**Antibody Mutations at a Helical Surface of PBS Lyase**

The target is PBS lyase from the cyanobacterium Calothrix sp. 336/3; the chain used here may be one domain of it. The binder is an antibody Fv, a heavy chain variable domain (HC) paired with a light chain variable domain (LC). The structures are computed models, and each effect is inferred by comparing how favorable a structure prediction model finds the interfaces; nothing here is measured.

Target sequence: MALSNESDENLSRRAIQSKEDAMEAWQKWLSWGENDKVGAALIDKIASFGLGDPEIIEFLEGRTTSGIPMIRLAASDALTRLAAQGDVLAIAASQRCQKHHRL

Starting design: VH: EVQLQQSGTVLARPGASVKMSCKASGYIFTDYNIHWVKQRPGQGLEWIGTIGMGFPLTSYNQKFKGKAKLTAVTSASTAYMEVSSLTNEDSAVYYCTRVQLRNGVLRVYWGQGTSVTVSS VL: DVLMTQTPLSLPVSLGDQASISCRSSQSLLDDNGDNYLEWYLQKPGQSPKLLIYKASNRASGVPDRFSGSGSGTDFTLKISRVEAEDLGVYYCFQSKKNPTFGGGTKLEIK

The predicted pose of the binder on its target:
């Protein structure tokens, strides 16, 4: 997997067709991106592959404590949506975030 | 303030492995990638690879695939690099860095470097 | 891989001189949005590299205005208008348009 710089505009336009595509874009945004709305959109895109995927659920739960407000919100909303679709791990993760959401 | 504190100098024999650390403080560790850079004495800088936190996504310079292995322990805010099958060519200073571009301002934070010397 | 070629390898100066360092890339570093993914770093003896310039011409925080970067595509220049003792060290160009690579370095030293 190559790591090359990509503008926020190009990241937002990426054709993302797989979990691997989405995670590559996320790593580029973490390295080079400056627009938090783009980061949040990448969270939503990763979450679109998250139903039945424990690795994505764990990733999203970890983002609920990000120091970046838009990332925290996107991750929390994504877990809520996956829980509403019946994902057992997302239900548990969402409950943990609600119980421990105090800093 | 952001700090990257690297582990100390290593003296090693050919054929051995070394695992060095990069402990981060002053920020939420999983919000940023850690990049690793090699500098041999009297030579330039080479990017080794990058590790993403919270969902380990590792990118390597093809030259270092199989030579370097990047890992992280998020609960300890620490990234690691293991360099295996050491030769004299692996004698270098190794840096970890964190890159941040926000509001049009780029900041790059560097660790102090870990010196590795491989000798028979 | 993108090859980054710096000239000169060594640049002896007197304090107060203007210094000019060239970096040429084997491929264009310009993206569709007009940004060049080119950075300049200074490594002083015994220290880690420090960022001077990013996107070819933007000075990093805390970098004096005597440093300026210019160029686009494949040809880039770093200029120091009046060299001070604190400016001595090795200058590296760096690209991130593709898998990251550094130039070979230019040592700025006193005549």

Residues are numbered sequentially along each chain shown. Binder residues carry the label HC or LC, and all others belong to the target.

The site poses a mixed chemical problem. Its helices present acidic residues (Glu9, Glu20, Glu34, Asp36, Glu55), basic ones (Lys19, Arg63) and greasy or aromatic ones (Met23, Trp29, Leu30, Trp32, Phe59), while a polar N-terminal strand, Ala2 to Ser7, runs alongside. A binder has to satisfy charge, polarity and hydrophobic surface within a small area. In the starting design the heavy chain covers most of the helices, and the light chain mainly meets the N-terminal strand.

1. The first variant pairs HC Gly52Glu, in CDR-H2, with LC Asn99Arg, in CDR-L3. Predicted consequence of the pair: strongly weakened binding. In the working design, HC Gly52 only grazes target Gln27, while LC Asn99 packs against Ala2 and hydrogen bonds to the backbone of Leu3. Neither new side chain is placed reliably by the model, so no replacement contacts can be read. A likely factor is size, since both mutations put a long charged side chain where a smaller residue sat. The working design stays unchanged.

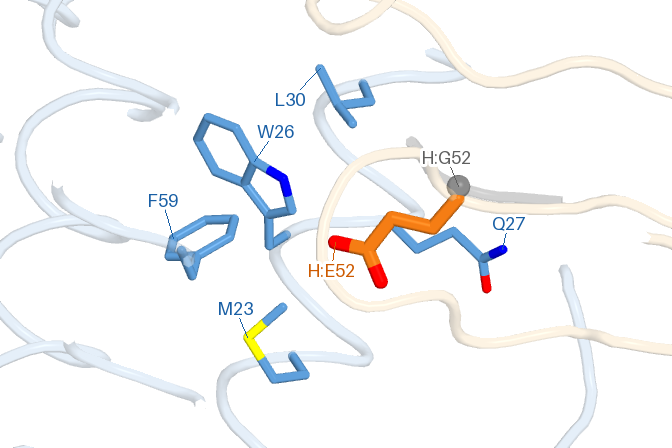
HC Gly52Glu laid onto the pose of the earlier design, with the old side chain in gray, the new one in orange and target residues Met23, Trp26, Gln27, Leu30 and Phe59 in blue. Here and below, any dashes link polar atoms that lie close in one sampled model; only those that persist from model to model count as bonds in the text.

2. The next variant carries two CDR-H3 mutations, HC Val99Arg and HC Gly104Ala. Predicted effect on affinity: beneficial. HC Val99 packs on target Trp32, and HC Arg99 does the same. HC Ala104 keeps the backbone hydrogen bond that HC Gly104 makes to Glu34, while nearby HC Leu101 gives up its packing on Trp32. Arginine can offer both a long side chain and a positive charge to an aromatic ring, which may help, but the contacts alone hardly explain the gain, and the two mutations are not separated. Both are carried forward.

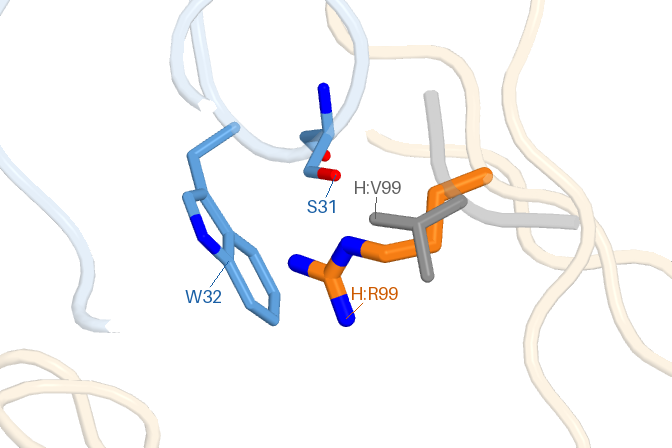
HC Val99Arg beside target residues Ser31 and Trp32.

3. HC Asn33Leu, in CDR-H1, is combined with LC Lys98Gln, in CDR-L3. This variant shows reduced predicted binding to the target. HC Asn33 hydrogen bonds to the backbone of target Gln27 and to Ser31, and packs on Leu30. HC Leu33 packs on all three residues but makes neither hydrogen bond, a plausible cost of placing a nonpolar side chain among polar partners. LC residue 98 touches Leu3 and Ser4 only lightly in either form, although neighboring light-chain contacts with the N-terminal strand rearrange. Neither mutation is kept.

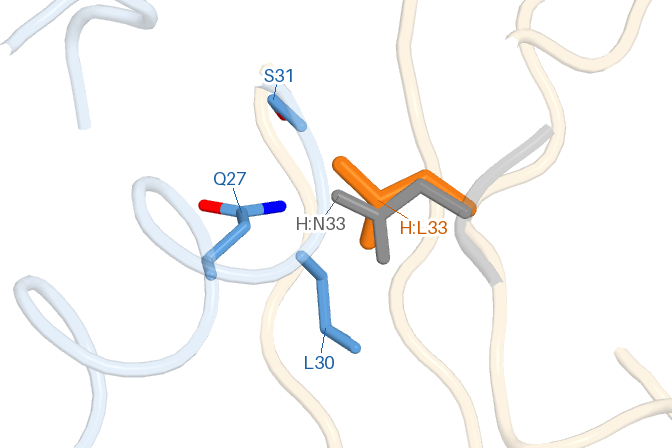
HC Asn33Leu beside target residues Gln27, Leu30 and Ser31.

4. Two neighbors in CDR-L3 change together, LC Ser96Asn and LC Lys97Ile. The interaction made by this variant is predicted to lose strength against the working design. LC Ser96 pairs backbone to backbone with target Asn5, adds a side-chain hydrogen bond to it, and packs on Trp32. LC Asn96 keeps the backbone pairing and the packing but not the side-chain hydrogen bond, which may account for part of the loss. LC residue 97 makes only slight contact with Ser4 and Asn5 before and after. The working design stands.

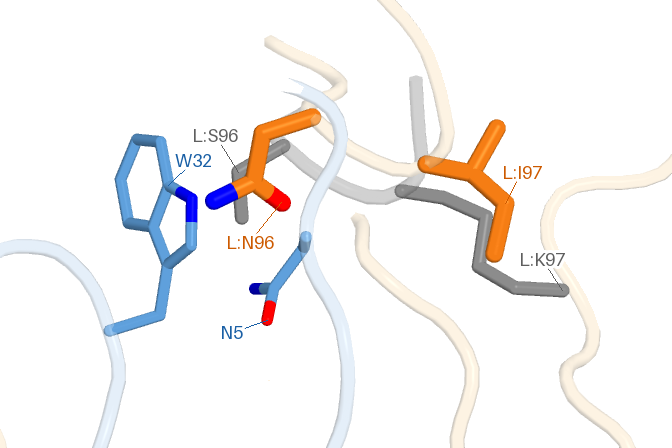
LC Ser96Asn and LC Lys97Ile beside target residues Asn5 and Trp32.

5. HC Leu57Phe, in CDR-H2, is tested with LC Lys98Gln. What this pair does to predicted binding is weaken it. HC Leu57 packs on target Met23 and Gln27, and its backbone hydrogen bonds to Gln27. HC Phe57 still packs on Gln27 but turns to Met1 and Leu3, losing Met23 and the backbone hydrogen bond. HC Asn33 and HC Ser59 also lose their hydrogen bonds to Gln27. The bulkier ring probably disturbs this polar network, while LC Gln98 again touches the target only lightly. Both mutations are set aside.

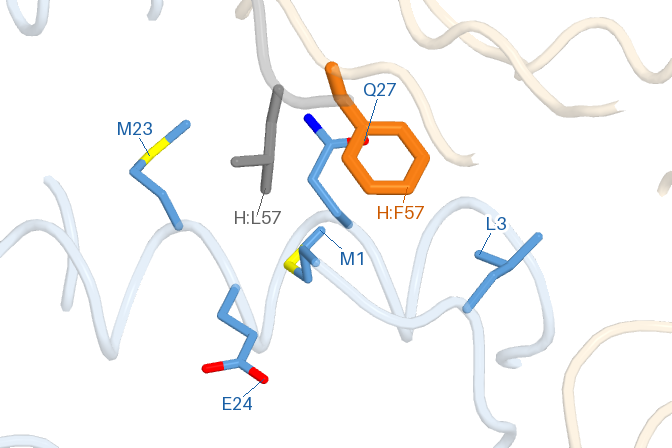
HC Leu57Phe beside target residues Met1, Leu3, Met23, Glu24 and Gln27.

6. Here HC Phe55Gly, in CDR-H2, accompanies LC Asn33Asp, in CDR-L1. There is reason to expect, from the model, that the pair makes binding to the target weaker. HC Phe55 packs on target Lys19, Met23, Glu55 and Phe59; HC Gly55, with no side chain to offer, only brushes Met23 and Phe59. LC Asp33 hydrogen bonds to Ser7 but brings a negative charge close to Glu9. Lost hydrophobic surface and like-charge repulsion are both reasonable explanations, and the variant cannot apportion them. The working design is retained.

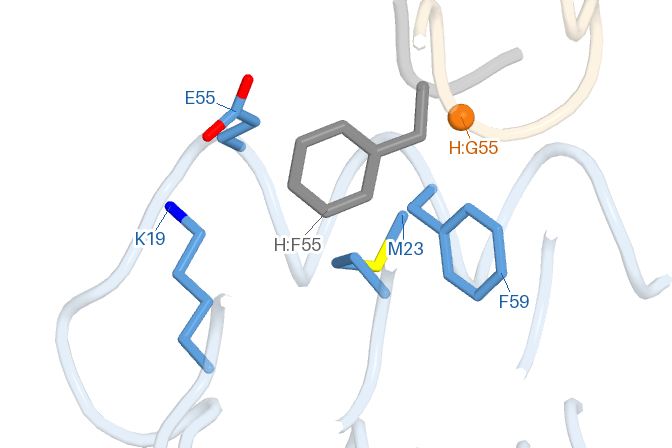
HC Phe55Gly beside target residues Lys19, Met23, Glu55 and Phe59.

7. HC His35Tyr, in CDR-H1, is joined by HC Thr58Asn, in CDR-H2. Predicted consequence of the pair: weakened binding. HC His35 lies lightly against target Leu3 and Ser31. HC Tyr35 packs on Leu3 and Trp32 and hydrogen bonds to both the backbone and the side chain of Ser31. HC residue 58 shifts from a faint contact with Gln27 to one with Met1, and HC Ser59 loses its hydrogen bond to Gln27. That single loss does not clearly outweigh the new contacts, so the result remains largely unexplained. Neither mutation is adopted.

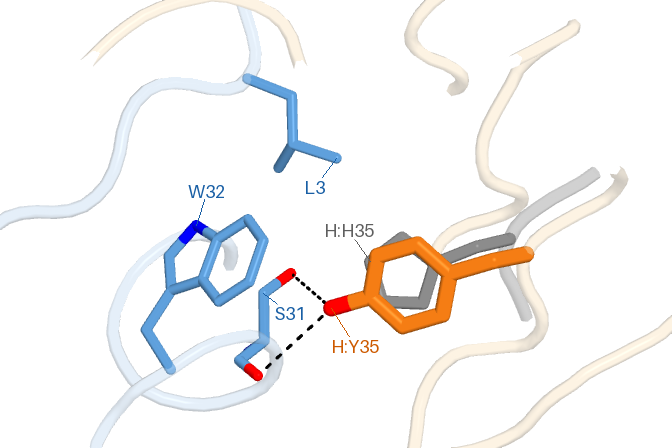
HC His35Tyr beside target residues Leu3, Ser31 and Trp32.

8. Two light-chain mutations come together, LC Asp32Thr in CDR-L1 and LC Ser96Lys in CDR-L3. Predicted effect on affinity: detrimental. LC residue 32 merely grazes target Asn10 in both forms. LC Lys96 retains a backbone hydrogen bond to Asn5 and packing on Trp32, but the side-chain hydrogen bond of LC Ser96 is gone. LC Tyr37 also stops packing on Asn5, and HC Ala104 loses its backbone hydrogen bond to Glu34. A long charged side chain may fit poorly where a small polar one sat. The working design is unchanged.

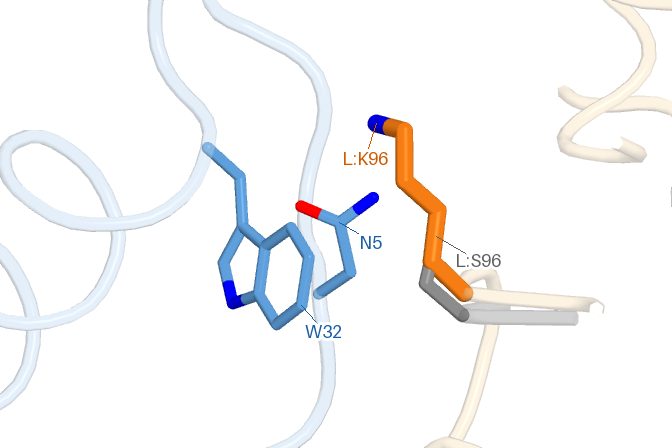
LC Ser96Lys beside target residues Asn5 and Trp32.

9. HC Ala104His, in CDR-H3, is paired with LC Ser96Leu, in CDR-L3. This variant shows reduced predicted binding to the target. HC His104 exchanges the backbone hydrogen bond to target Glu34 for one from its side chain, and packs on the same residue. LC Leu96 packs on Trp32 and keeps a backbone hydrogen bond to Asn5, but it cannot replace the side-chain hydrogen bond of serine. That lost polar contact is a likely contributor, though the histidine may matter too. Both mutations are dropped.

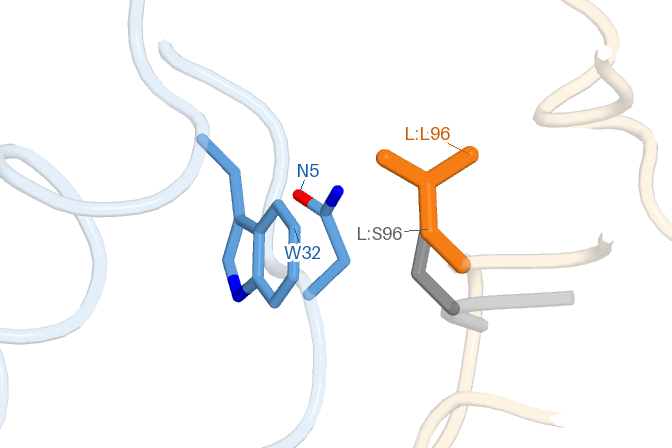
LC Ser96Leu beside target residues Asn5 and Trp32.

10. Two leucines of CDR-H3 become polar or charged, HC Leu101Gln and HC Leu106Lys. The interaction made by this variant is predicted to gain strength over the working design. HC Leu101 packs only on target Glu34; HC Gln101 also packs on Trp32 and hydrogen bonds to the backbone of Ser31 and Gly33. HC Arg102 gives up its salt bridge with Asp36, yet packs on Trp29 and Glu34 and hydrogen bonds to the backbone of Leu30. HC residue 106 has no steady target contact in either form. Glutamine's ability to hydrogen bond is the likeliest benefit, though HC Leu106Lys is not tested apart. Both mutations join the working design.

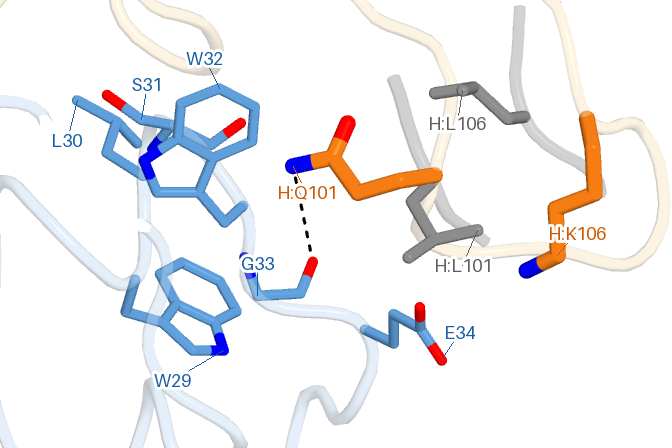
HC Leu101Gln and HC Leu106Lys, with target residues Trp29, Leu30, Ser31, Trp32, Gly33 and Glu34.

11. HC Arg102Asn, in CDR-H3, is combined with LC Tyr37Leu, in CDR-L1. What this pair does to predicted binding is weaken it, by a large margin. HC Arg102 packs on target Trp29 and Glu34 and hydrogen bonds to the backbone of Leu30. HC Asn102 leaves only faint contacts, with Gly33, Glu34, Asp36 and Ile68. LC Leu37 still packs on Asn5 but loses the tyrosine's hydrogen bond to the backbone of Ser7. The shorter, uncharged asparagine and the nonpolar leucine each plausibly cost something. The working design is kept as it was.

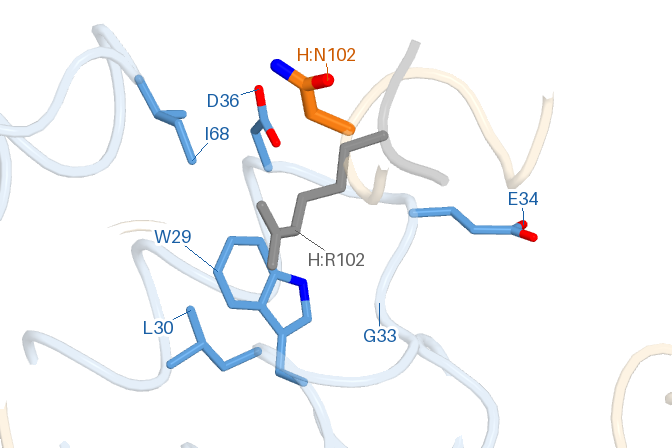
HC Arg102Asn beside target residues Trp29, Leu30, Gly33, Glu34, Asp36 and Ile68.

12. HC Tyr32Trp, in CDR-H1, is tried with LC Tyr37Gln, in CDR-L1. There is reason to expect, from the model, that the pair makes binding to the target much weaker. HC Tyr32 barely meets target Leu30, whereas HC Trp32 packs on Ile68. LC Gln37 packs on Asn5 and hydrogen bonds to it, but no longer reaches the backbone of Ser7. HC Gln101 meanwhile loses its packing on Trp32 and its hydrogen bond to the backbone of Ser31. The bulkier tryptophan may displace its surroundings, though the size of the drop exceeds what these contacts explain. Neither mutation is kept.

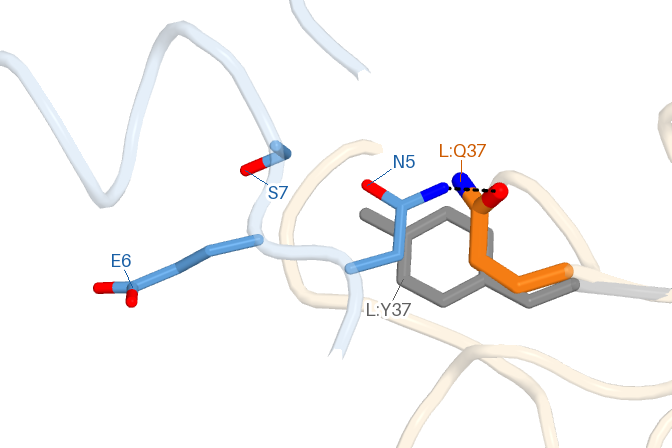
LC Tyr37Gln beside target residues Asn5, Glu6 and Ser7.

13. HC Arg99Leu, in CDR-H3, appears with LC Asn33Asp, in CDR-L1. Predicted consequence of the pair: strongly weakened binding. HC Arg99 packs on target Trp32, while HC Leu99 scarcely meets it. LC Asp33 keeps the hydrogen bond to Ser7 but loses the packing of LC Asn33 on Glu9. HC Gln101 also loses its packing on Trp32 and its hydrogen bond to the backbone of Ser31. Loss of the long, charged arginine is a plausible cause, with the added negative charge on the light chain a second candidate. The working design remains in place.

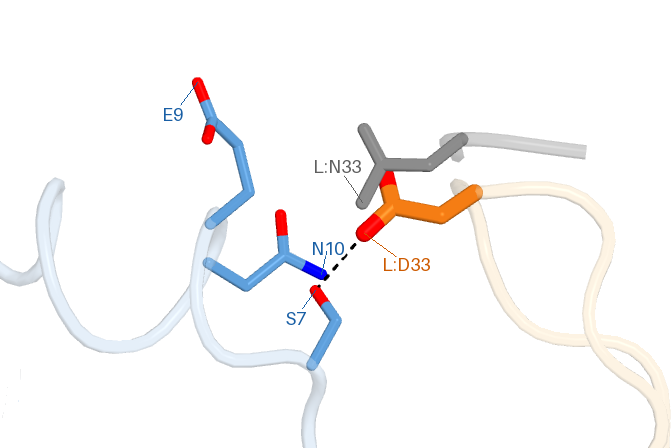
LC Asn33Asp beside target residues Ser7, Glu9 and Asn10.

14. Two CDR-H2 mutations arrive together, HC Phe55Pro and HC Leu57Arg. Predicted effect on affinity: beneficial. HC Pro55 still packs on target Glu55 and Phe59 but leaves Lys19 and Met23. HC Arg57 keeps the packing of leucine on Met23 and Gln27 and adds salt bridges with Glu20 and Glu55. Nearby, the backbone of HC Gly54 gains a hydrogen bond to Arg63, while HC Asp31 loses its salt bridge with that residue. Placing a positive charge between two acidic residues is the most natural explanation, although the proline's share is unknown. Both mutations are carried forward.

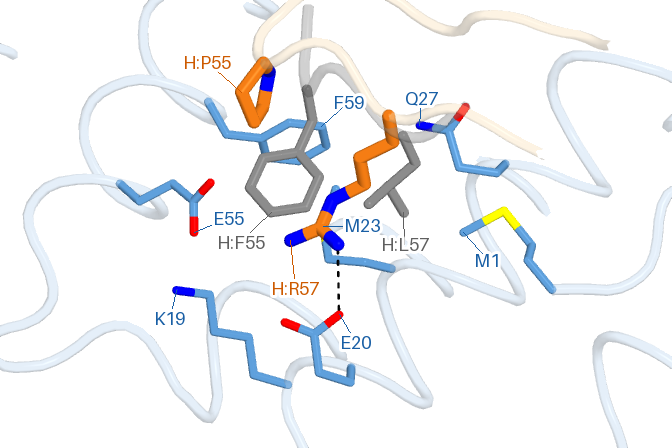
HC Leu57Arg and HC Phe55Pro, with target residues Met1, Lys19, Glu20, Met23, Gln27, Glu55 and Phe59.

15. HC Gly54Tyr, in CDR-H2, and HC Arg102Tyr, in CDR-H3, both introduce an aromatic ring. This variant shows greatly reduced predicted binding to the target. HC Gly54 gives up its backbone hydrogen bond to target Arg63, and HC Tyr54 packs on Glu58 instead. HC Arg102 hydrogen bonds to the backbone of Trp29, Leu30 and Gly33 and packs on Trp29, Leu30 and Glu34; HC Tyr102 only packs on Ile68. HC Gln101 loses its backbone partners as well. Tyrosine lacks arginine's charge and reach, a likely part of the cost. The working design is untouched.

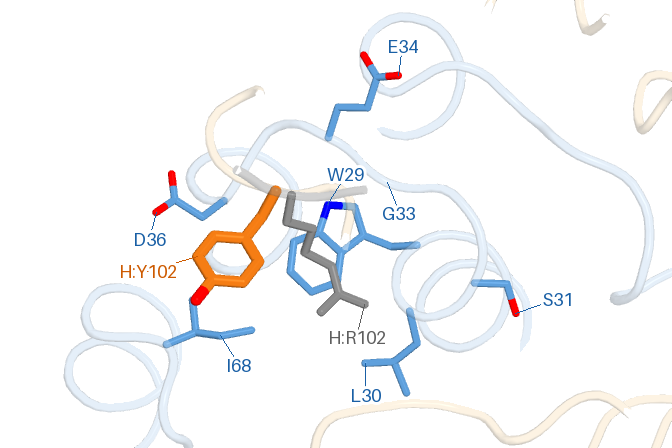
HC Arg102Tyr beside target residues Trp29, Leu30, Ser31, Gly33, Glu34, Asp36 and Ile68.

16. Two CDR-H1 side chains are trimmed, HC Ile28Thr and HC Thr30Gly. The interaction made by this variant is predicted to lose strength against the working design. HC Ile28 packs on target Ser66, but HC Thr28 only skims Thr65, Ser66 and Gly67. HC Thr30 hydrogen bonds to Arg63, and HC Gly30 has no side chain with which to do so. The backbone hydrogen bond from HC Gly54 to Arg63 disappears too. Lost side-chain contact at the edge of the site probably explains the decline, without showing which mutation matters more. Neither is adopted.

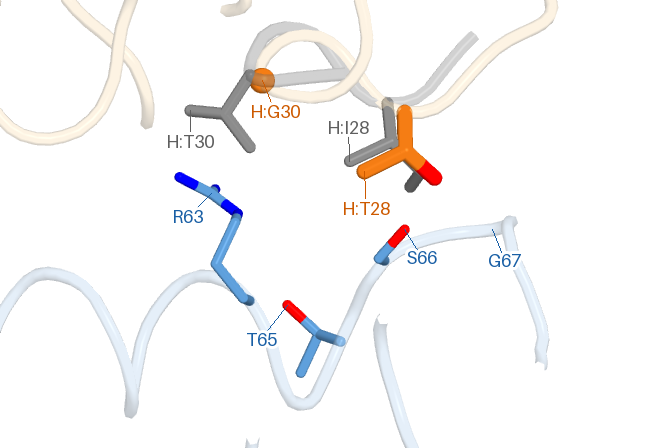
HC Ile28Thr and HC Thr30Gly beside target residues Arg63, Thr65, Ser66 and Gly67.

The best design overall is therefore the variant of paragraph 14. It carries HC Phe55Pro, HC Leu57Arg, HC Val99Arg, HC Leu101Gln, HC Gly104Ala and HC Leu106Lys, with the light chain unchanged. Its predicted binding is far stronger than that of the starting design, and the model places its interface with confidence, but whether it binds in reality is unknown.

Final design: VH: EVQLQQSGTVLARPGASVKMSCKASGYIFTDYNIHWVKQRPGQGLEWIGTIGMGPPRTSYNQKFKGKAKLTAVTSASTAYMEVSSLTNEDSAVYYCTRRQQRNAVKRVYWGQGTSVTVSS VL: DVLMTQTPLSLPVSLGDQASISCRSSQSLLDDNGDNYLEWYLQKPGQSPKLLIYKASNRASGVPDRFSGSGSGTDFTLKISRVEAEDLGVYYCFQSKKNPTFGGGTKLEIK

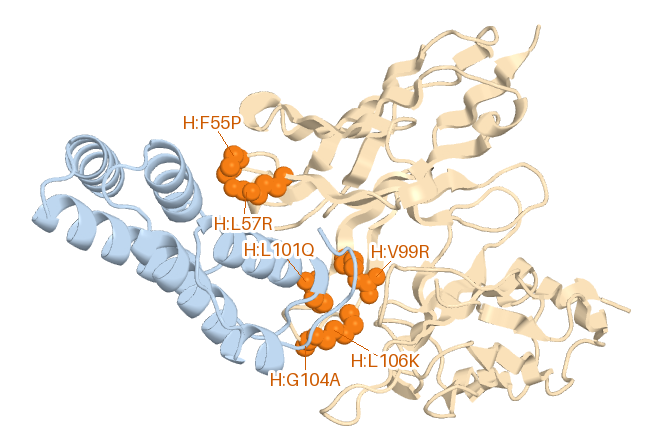
The whole final complex, with the target in pale blue, the binder in pale orange and the side chains that differ from the starting design as orange spheres.

What this target wants, as far as the predictions go, is a heavy chain that answers its acidic and aromatic helices with long, polar or positively charged side chains. At HC position 102 they favor arginine, which reaches the backbone around Trp29 to Gly33; asparagine and tyrosine both accompany large losses. At HC 99 they favor arginine against Trp32 over valine or leucine, and at HC 57 arginine near Glu20 and Glu55 over leucine or phenylalanine. At HC 101, glutamine suits the exposed backbone of the Trp32 region better than leucine. Each of these preferences comes from paired mutations, so each remains provisional.

Smaller polar residues matter as well. HC Asn33 is best left able to hydrogen bond with Gln27 and Ser31. LC Ser96 is preferred over asparagine, lysine and leucine, all of which lose its side-chain hydrogen bond to Asn5. LC Tyr37 is preferred over leucine and glutamine, which lose the backbone of Ser7. At HC 55 some packing surface seems useful: proline is tolerated in a stronger variant, whereas glycine appears in a weaker one.

The predictions advise against adding negative charge at LC 33, near Glu9, against bulk at HC 52 and HC 54, and against trimming HC Ile28 and HC Thr30 together. They also caution against counting contacts: HC His35Tyr gains several, yet its variant is predicted to bind less well.